Q: What are the target and the starting binder?

A: The target is a bacterial protein annotated as DNA polymerase beta, possibly one domain of it: MTEKVLDSIVQQIIGRILSVVKPTQVLLFGSAARGNMGANSDIDLLVVVPNGVHRRRTTQNIYRNMLGVGFAADIVVVTEDDIESYRNVESSVIHPALTEGRIVYAA

The binder is a nanobody: EVQLVESGGGLVQAGESLRLSCAASGSMDDPDRIGWYRQPPGKQREGVAAIAIDDVIIYAESVKGRFAISKANAKNTVYLQMNSLRPEDTAVYYCKVFVDFFMYWGQGTQVTVSS

Co-folded model of the target and the binder:
């Protein structure tokens, strides 16, 4: 996947997310964030939402709104409290998103 | 604390069917997403089929209409029924579960489809 194709796919996915929820930021992490440009690299997105937003219902709504985009991305929704609780839990996905990820959307 | 074991892979001829199973050991209450991924020879891992929260089912376009994902909650098991197999379906197939903020992968099962 070239950088141009990756950016286009990420922007399309961000648009689908924004139609569902108003995140404070979205981070790209995983192999795509590290610049590993193997063909068909997985896109991993951390969607940071304000406290009080229902994480699991929001995840459900995002996936329902991504029908037709194909199987391009894994979406992880977290609140700001979740980040505080898990930023140092190395086995969680939050840790690599914060240490290796890059911001692709900010409110 | 969740271990996933895939089974059901093997060598088949084009046009035949296989059913993969993914058994989970450990507690897997209400996963955010559970599904199947595959890594074809010399290619990156790609998504195949998944069941997300509230039974939202997702398929890759290349398998839609040929593959069917299902689950048996009482057995902590997810299945992938693969029909009308083609040589390009040849890959190591992995089960993946995403629970809260943690990802768990199985070790994979090889599927080989000869022409």
């Amino acid at each position: 996947m070239t950088e141009k194709v990756l950016d286009s796919i990420v922007q399309q996915i961000i648009g689908r997310i924004l139609s569902v929820v108003k995140p404070t930021q979205v981070l790209l992490f995983g192999s795509a964030a590290r610049g590993n440009m193997g063909a068909n690299s997985d896109i991993d997105l951390l969607v940071v939402v304000p406290n009080g937003v229902h994480r699991r219902r929001t995840t459900q709504n995002i996936y329902r709104n991504m029908l037709g985009v194909g199987f391009a991305a894994d979406i992880v929704v977290v609140t700001e409290d979740d980040i505080e609780s898990y930023r140092n839990v190395e086995s969680s996905v939050i840790h690599p998103a914060l240490t290796e990820g890059r911001i692709v959307y900010a409110a | 604390e969740v271990q996933l074991v895939e089974s059901g892979g093997g060598l088949v001829q084009a046009g035949e069917s296989l059913r993969l199973s993914c058994a989970a050991s450990g507690s897997m209450d209400d996963p955010d997403r559970i599904g199947w991924y595959r890594q074809p020879p010399g290619k990156q891992r790609e998504g195949v089929a998944a069941i997300a929260i509230d039974d939202v089912i997702i398929y890759a376009e290349s398998v839609k209409g040929r593959f069917a994902i299902s689950k048996a909650n009482a057995k902590n098991t997810v299945y992938l029924q693969m029909n009308s197999l083609r040589p390009e379906d040849t890959a190591v197939y992995y089960c993946k579960v995403f629970v809260d903020f943690f990802m768990y992968w199985g070790q994979g099962t090889q599927v080989t489809v000869s022409s």

Both chains are numbered sequentially, without an antibody scheme. All structures and binding effects are model predictions, and experiments might disagree.

Q: Where does the nanobody sit?

A: CDR1 faces the target's basic R55 and R56 and acidic D74. CDR2 lies along the target's T59, Q60, Y63 and R64, while CDR3 covers a largely hydrophobic patch around V76, V78, Y86 and I94. Each round mutates the parent, the best binder so far, and is compared with it.

Q: What do D30W and D100N do?

A: They are predicted to leave binding about the same, so the parent stays. Binder D30 loses its salt bridge to target R56, and D100 its bridge to R55, suggesting that neither pair is essential.

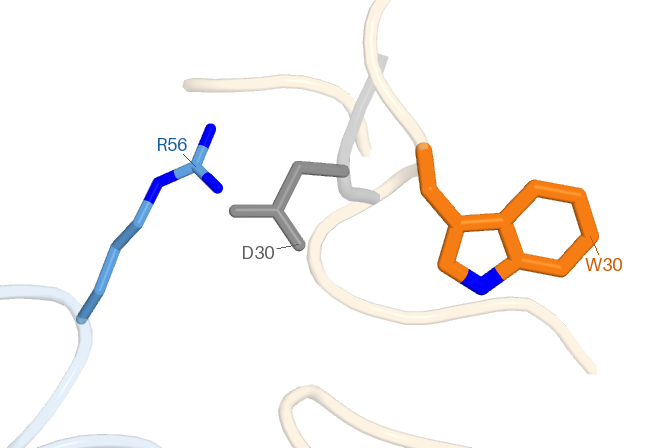
D30W beside target R56, with the old side chain gray, the new one orange and the target blue. Here and below, any dashes link polar atoms that lie close in one sampled model; the text goes by what most predictions agree on, which may be fewer bonds.

Q: And D32V with I53F?

A: The pair is computed to be neutral and is dropped. Valine gives up salt bridges to target R55 and R56, while phenylalanine covers the same R56, T59 and Q60 as isoleucine, finding no new partner for its bulk.

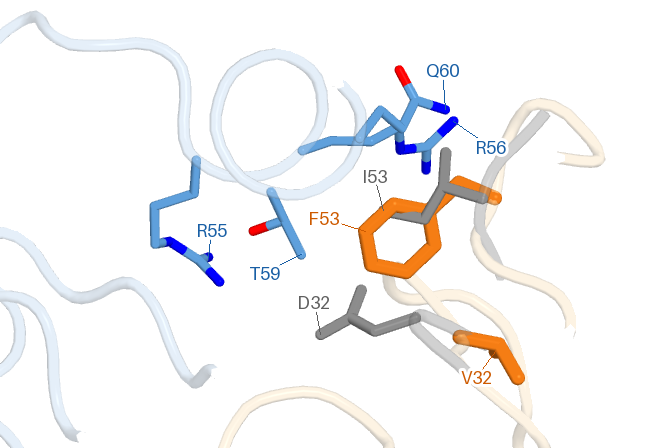
I53F and D32V with target R55, R56, T59 and Q60.

Q: What about D32L with R33K?

A: Predicted binding hardly moves, and the parent stands. Leucine trades two salt bridges for contact with target T59. Lysine keeps the bridge to target D74 and adds D42, but loses arginine's contacts with Y63, F71 and A73.

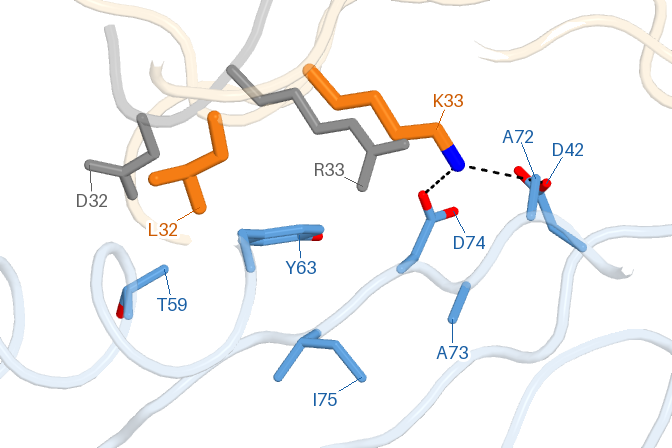
R33K and D32L with target D42, T59, Y63 and D74.

Q: How do D30M and K96N fare?

A: They are computed to be neutral and are not kept. Methionine retains the hydrogen bond to target R56, which uses the binder's backbone. Asparagine loses the bridge to target D74, while binder D100 gains one to target R56, perhaps compensating.

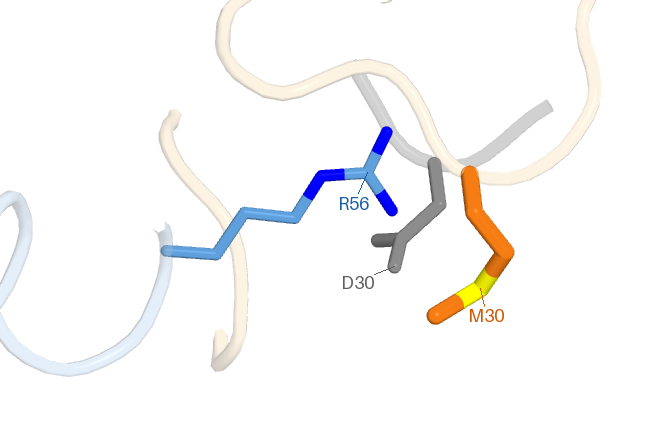
D30M beside target R56.

Q: What about R33K with V56I?

A: This is predicted to boost binding and becomes the parent. Lysine holds target D74 and the A73 backbone but releases Y63 and F71. Isoleucine, one carbon larger than valine, keeps target R64 and reaches Y63. It may cover surface that arginine vacates, though neither mutation appears alone.

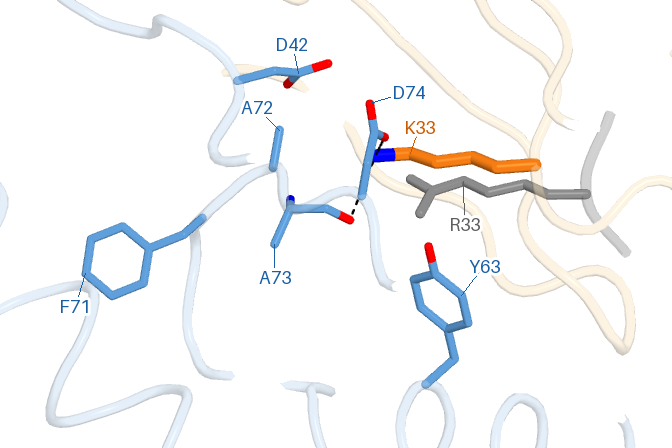
R33K with target Y63, F71, A73 and D74.

Q: And K96V with F101Y?

A: The pair is computed to be unfavorable and is discarded. Tyrosine keeps phenylalanine's contacts and adds a hydrogen bond to target D82, but valine forfeits salt bridges to target D42 and D74. Removing a positive charge near those acids is a plausible cost.

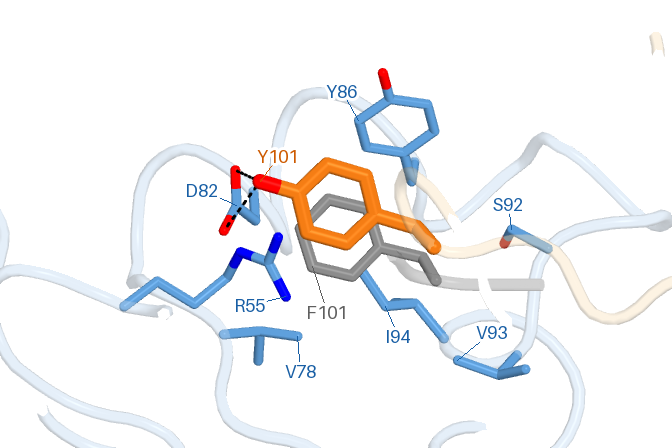
F101Y among target R55, V78, D82, Y86 and I94.

Q: What happens with D30E, I53L, F98Y and F101G?

A: They are predicted to diminish binding greatly, so the parent stays. Binder E30 and L53 preserve most contacts, and Y98 hydrogen-bonds to target D44 and D74. Glycine keeps the backbone bond to target V93 but abandons R55, V78, D82, Y86 and I94. That emptied pocket is the likeliest cause.

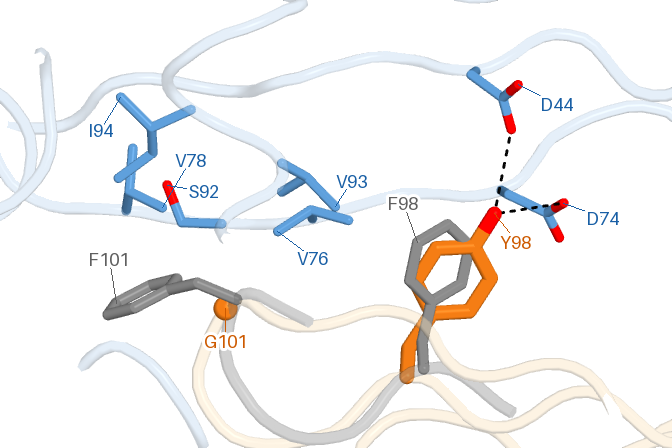
F101G and F98Y with target D44, D74, V78 and I94.

Q: And D30W with D32E?

A: The computed effect is negligible, and neither is kept. Tryptophan preserves the backbone bond to target R56, and glutamate makes the same bridges to R55 and R56 as aspartate.

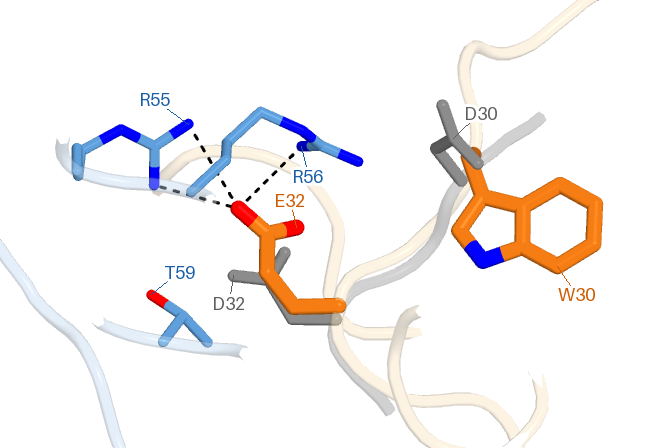
D32E and D30W with target R55, R56 and T59.

Q: What do K33D and F101R do?

A: They are computed to be strongly unfavorable and are rejected. Aspartate loses target D74 and A73. Arginine pairs with target D82 but leaves V78 and I94 and sits near the positive R55. The binder also shifts, possibly reflecting repulsion and lost hydrophobic contact.

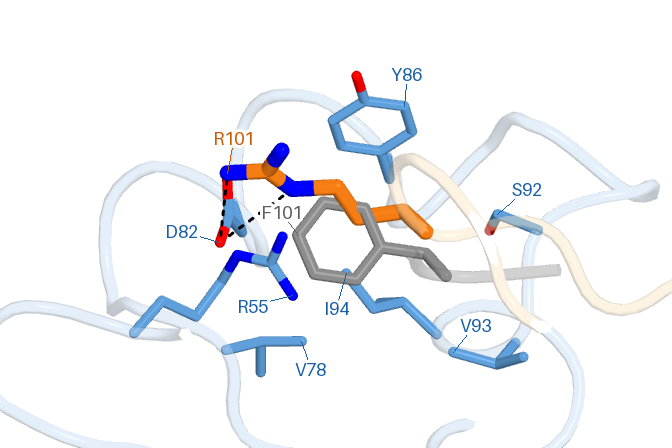
F101R among target R55, V78, D82, Y86 and I94.

Q: How about D32N with K33D?

A: This is predicted to diminish binding sharply, and the parent remains. Asparagine loses both bridges to the target's arginines, and binder D33 places a negative charge beside target D74. Earlier rounds tolerate uncharged residues at binder position 32, so the charge reversal is the stronger suspect.

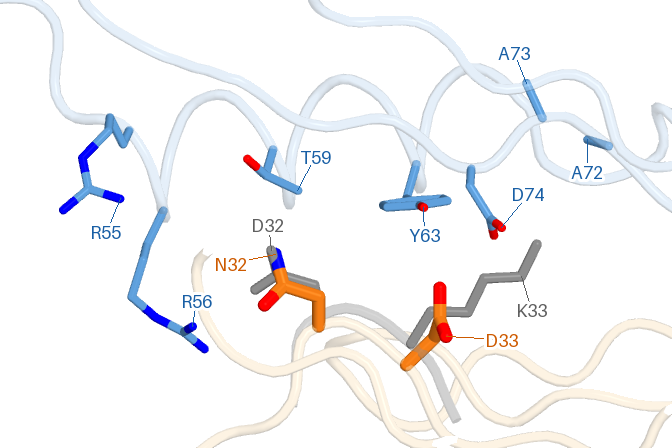
K33D and D32N with target R55, R56, A73 and D74.

Q: And D30L with P31G?

A: They are computed to be unfavorable and are set aside. Binder position 30 loses its hold on target R56, backbone bond included. Proline only grazes R56, but replacing it with flexible glycine may loosen the loop.

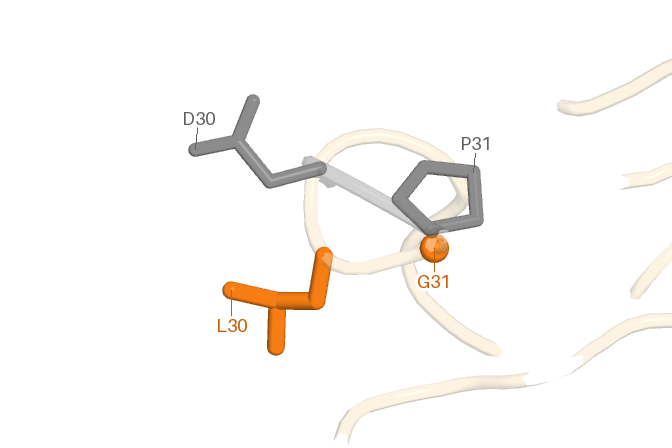
D30L and P31G, with the old binder overlaid on the new pose.

Q: What about F98R with F101L?

A: The pair is predicted to diminish binding and is dropped. Leucine still meets target Y86 and I94 but no longer R55, V78 or D82. Arginine bridges to target D74 while binder K33 loses that bridge, so the two may compete.

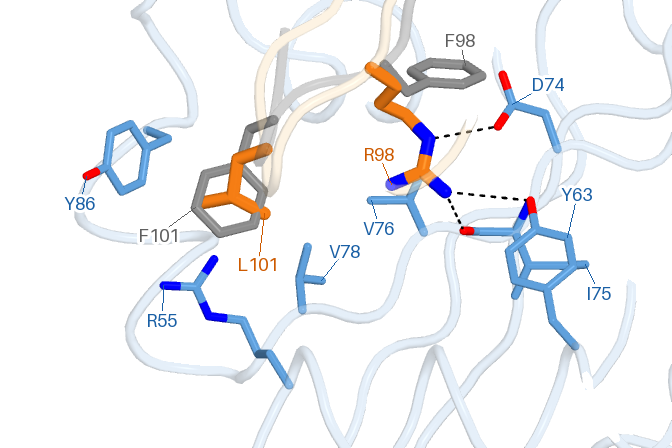
F101L and F98R with target R55, D74, V78 and Y86.

Q: How do I53V and D54V fare?

A: Binding is predicted to hold steady, so the parent stays. Binder V53 exchanges target R56 for Y63. Binder V54 rests against target Q60 and R64 without the salt bridge, which therefore looks dispensable.

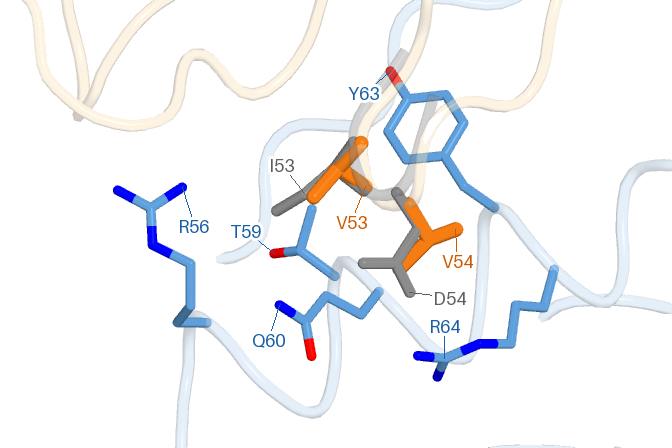
I53V and D54V with target T59, Q60, Y63 and R64.

Q: And D32S, K33M, I53Y and D100S?

A: Together they are computed to be neutral and are not adopted. Bridges from binder positions 32 and 33 disappear, and S100 makes no lasting contact. Binder Y53 adds a backbone hydrogen bond to target R56, and framework R45 pairs with target D42, which may offset the losses.

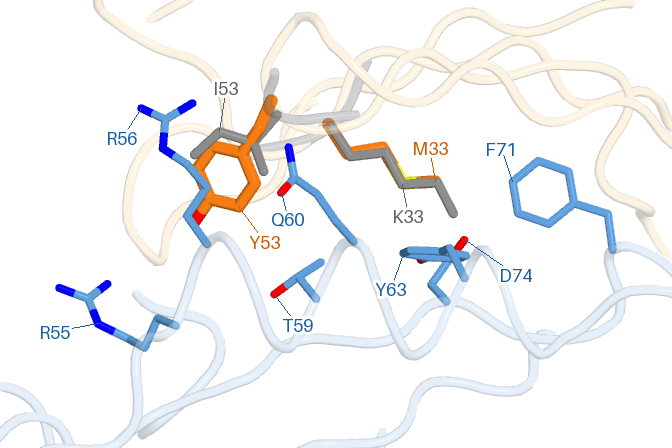
I53Y and K33M with target R56, Q60, Y63 and D74, the old binder overlaid on the new pose.

Q: What happens with D30E, P31W, I56E and M103F?

A: The set is computed to be unfavorable and is discarded. Binder F103 adds contact with target D74, but E30 loses the backbone bond to target R56, and E56 gives up the packing against target Y63 and R64. Either loss could matter.

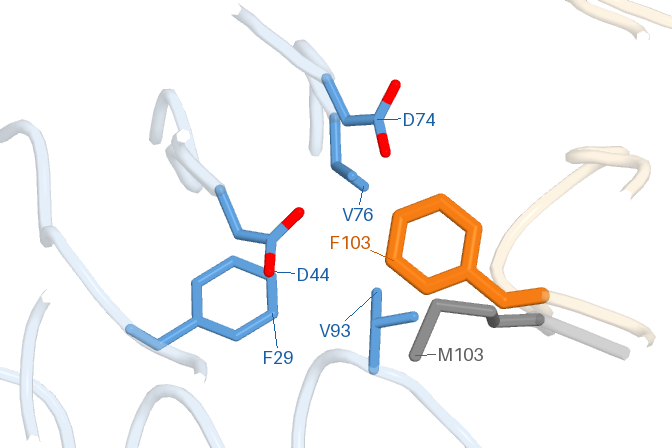
M103F with target F29, D44, D74, V76 and V93.

Q: What about D32E with F98L?

A: These are predicted to boost binding, and both carry forward. The longer glutamate keeps the bridges to target R55 and R56 and also reaches T59. Leucine keeps target V76 but loses V93. D32E is neutral alongside D30W, so leucine may contribute, though its contacts do not show how.

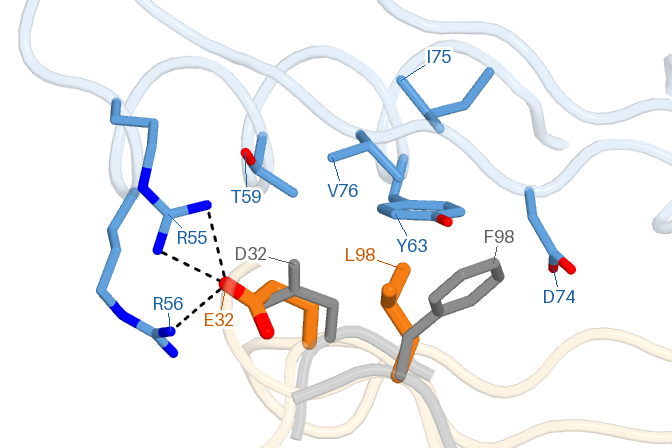
D32E and F98L with target R55, R56, T59 and V76.

Q: And I58F with F102H?

A: The pair is computed to be favorable and becomes the parent. Where isoleucine meets only target Y63, phenylalanine also reaches M66, L67 and A72, plausibly burying more hydrophobic surface. Histidine leaves target Y86 but hydrogen-bonds to S91, in a polar stretch of loop. Either could supply the gain.

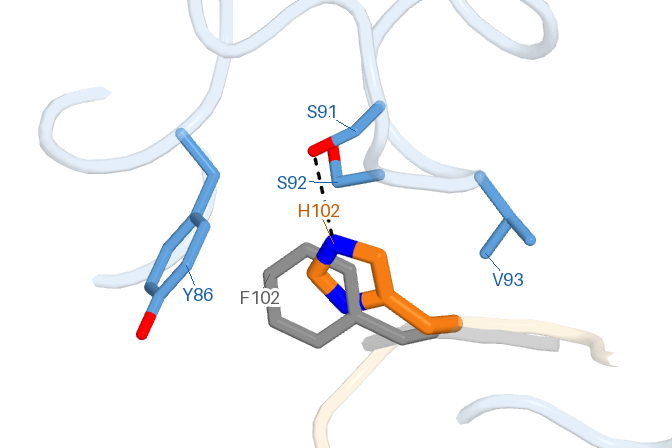
F102H with target Y86, S91, S92 and V93.

Q: What do D30S, P31A, D54G and D55G do?

A: They are predicted to boost binding and are kept. Serine retains the backbone bond to target R56, alanine only brushes it, and binder position 55 stays out of contact. Salt bridges to target R56 and R64 vanish, as does a hydrogen bond to Q60, so the contacts do not explain the gain. Altered loop shape or reduced negative charge might.

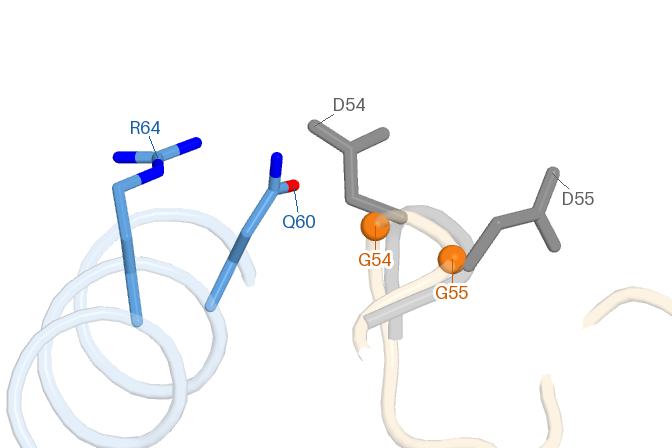
D54G and D55G with target Q60 and R64.

Q: Which design comes out best overall?

A: The one carrying D30S, P31A, D32E, R33K, D54G, D55G, V56I, I58F, F98L and F102H, computed to be far more favorable than the start: EVQLVESGGGLVQAGESLRLSCAASGSMDSAEKIGWYRQPPGKQREGVAAIAIGGIIFYAESVKGRFAISKANAKNTVYLQMNSLRPEDTAVYYCKVLVDFHMYWGQGTQVTVSS

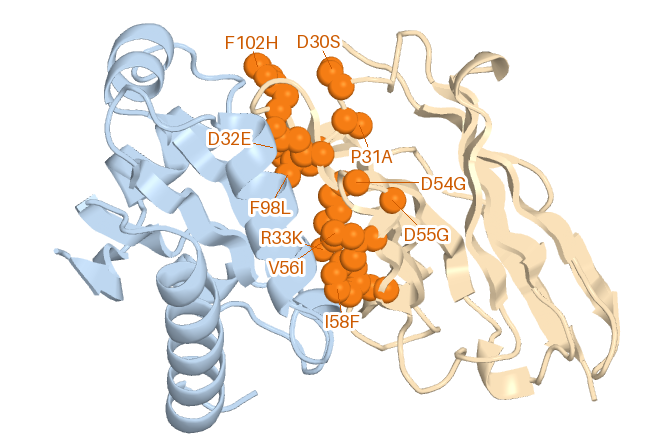
The final complex, with the target pale blue, the binder pale orange and side chains that differ from the start as orange spheres.

Q: What does this target want from a binder?

A: Mutations come in groups here, so individual roles are inferred. In CDR3, the predictions favor phenylalanine at 101 filling the pocket by target V78, Y86 and I94, leucine at 98 against V76, and histidine at 102 beside S91. In CDR2, they favor hydrophobic residues at 53, 56 and 58 around target Y63, with an aromatic ring at 58.

Among charges, they favor glutamate at binder 32 facing target R55 and R56, and lysines at binder 33 and 96 facing target D74, although some combinations tolerate losing these bridges. The acids at binder 30, 54 and 55 appear expendable. The predictions argue against an acid at binder 33 or a small or positive residue at 101, and more tentatively against glycine at 31 or an acid at 56.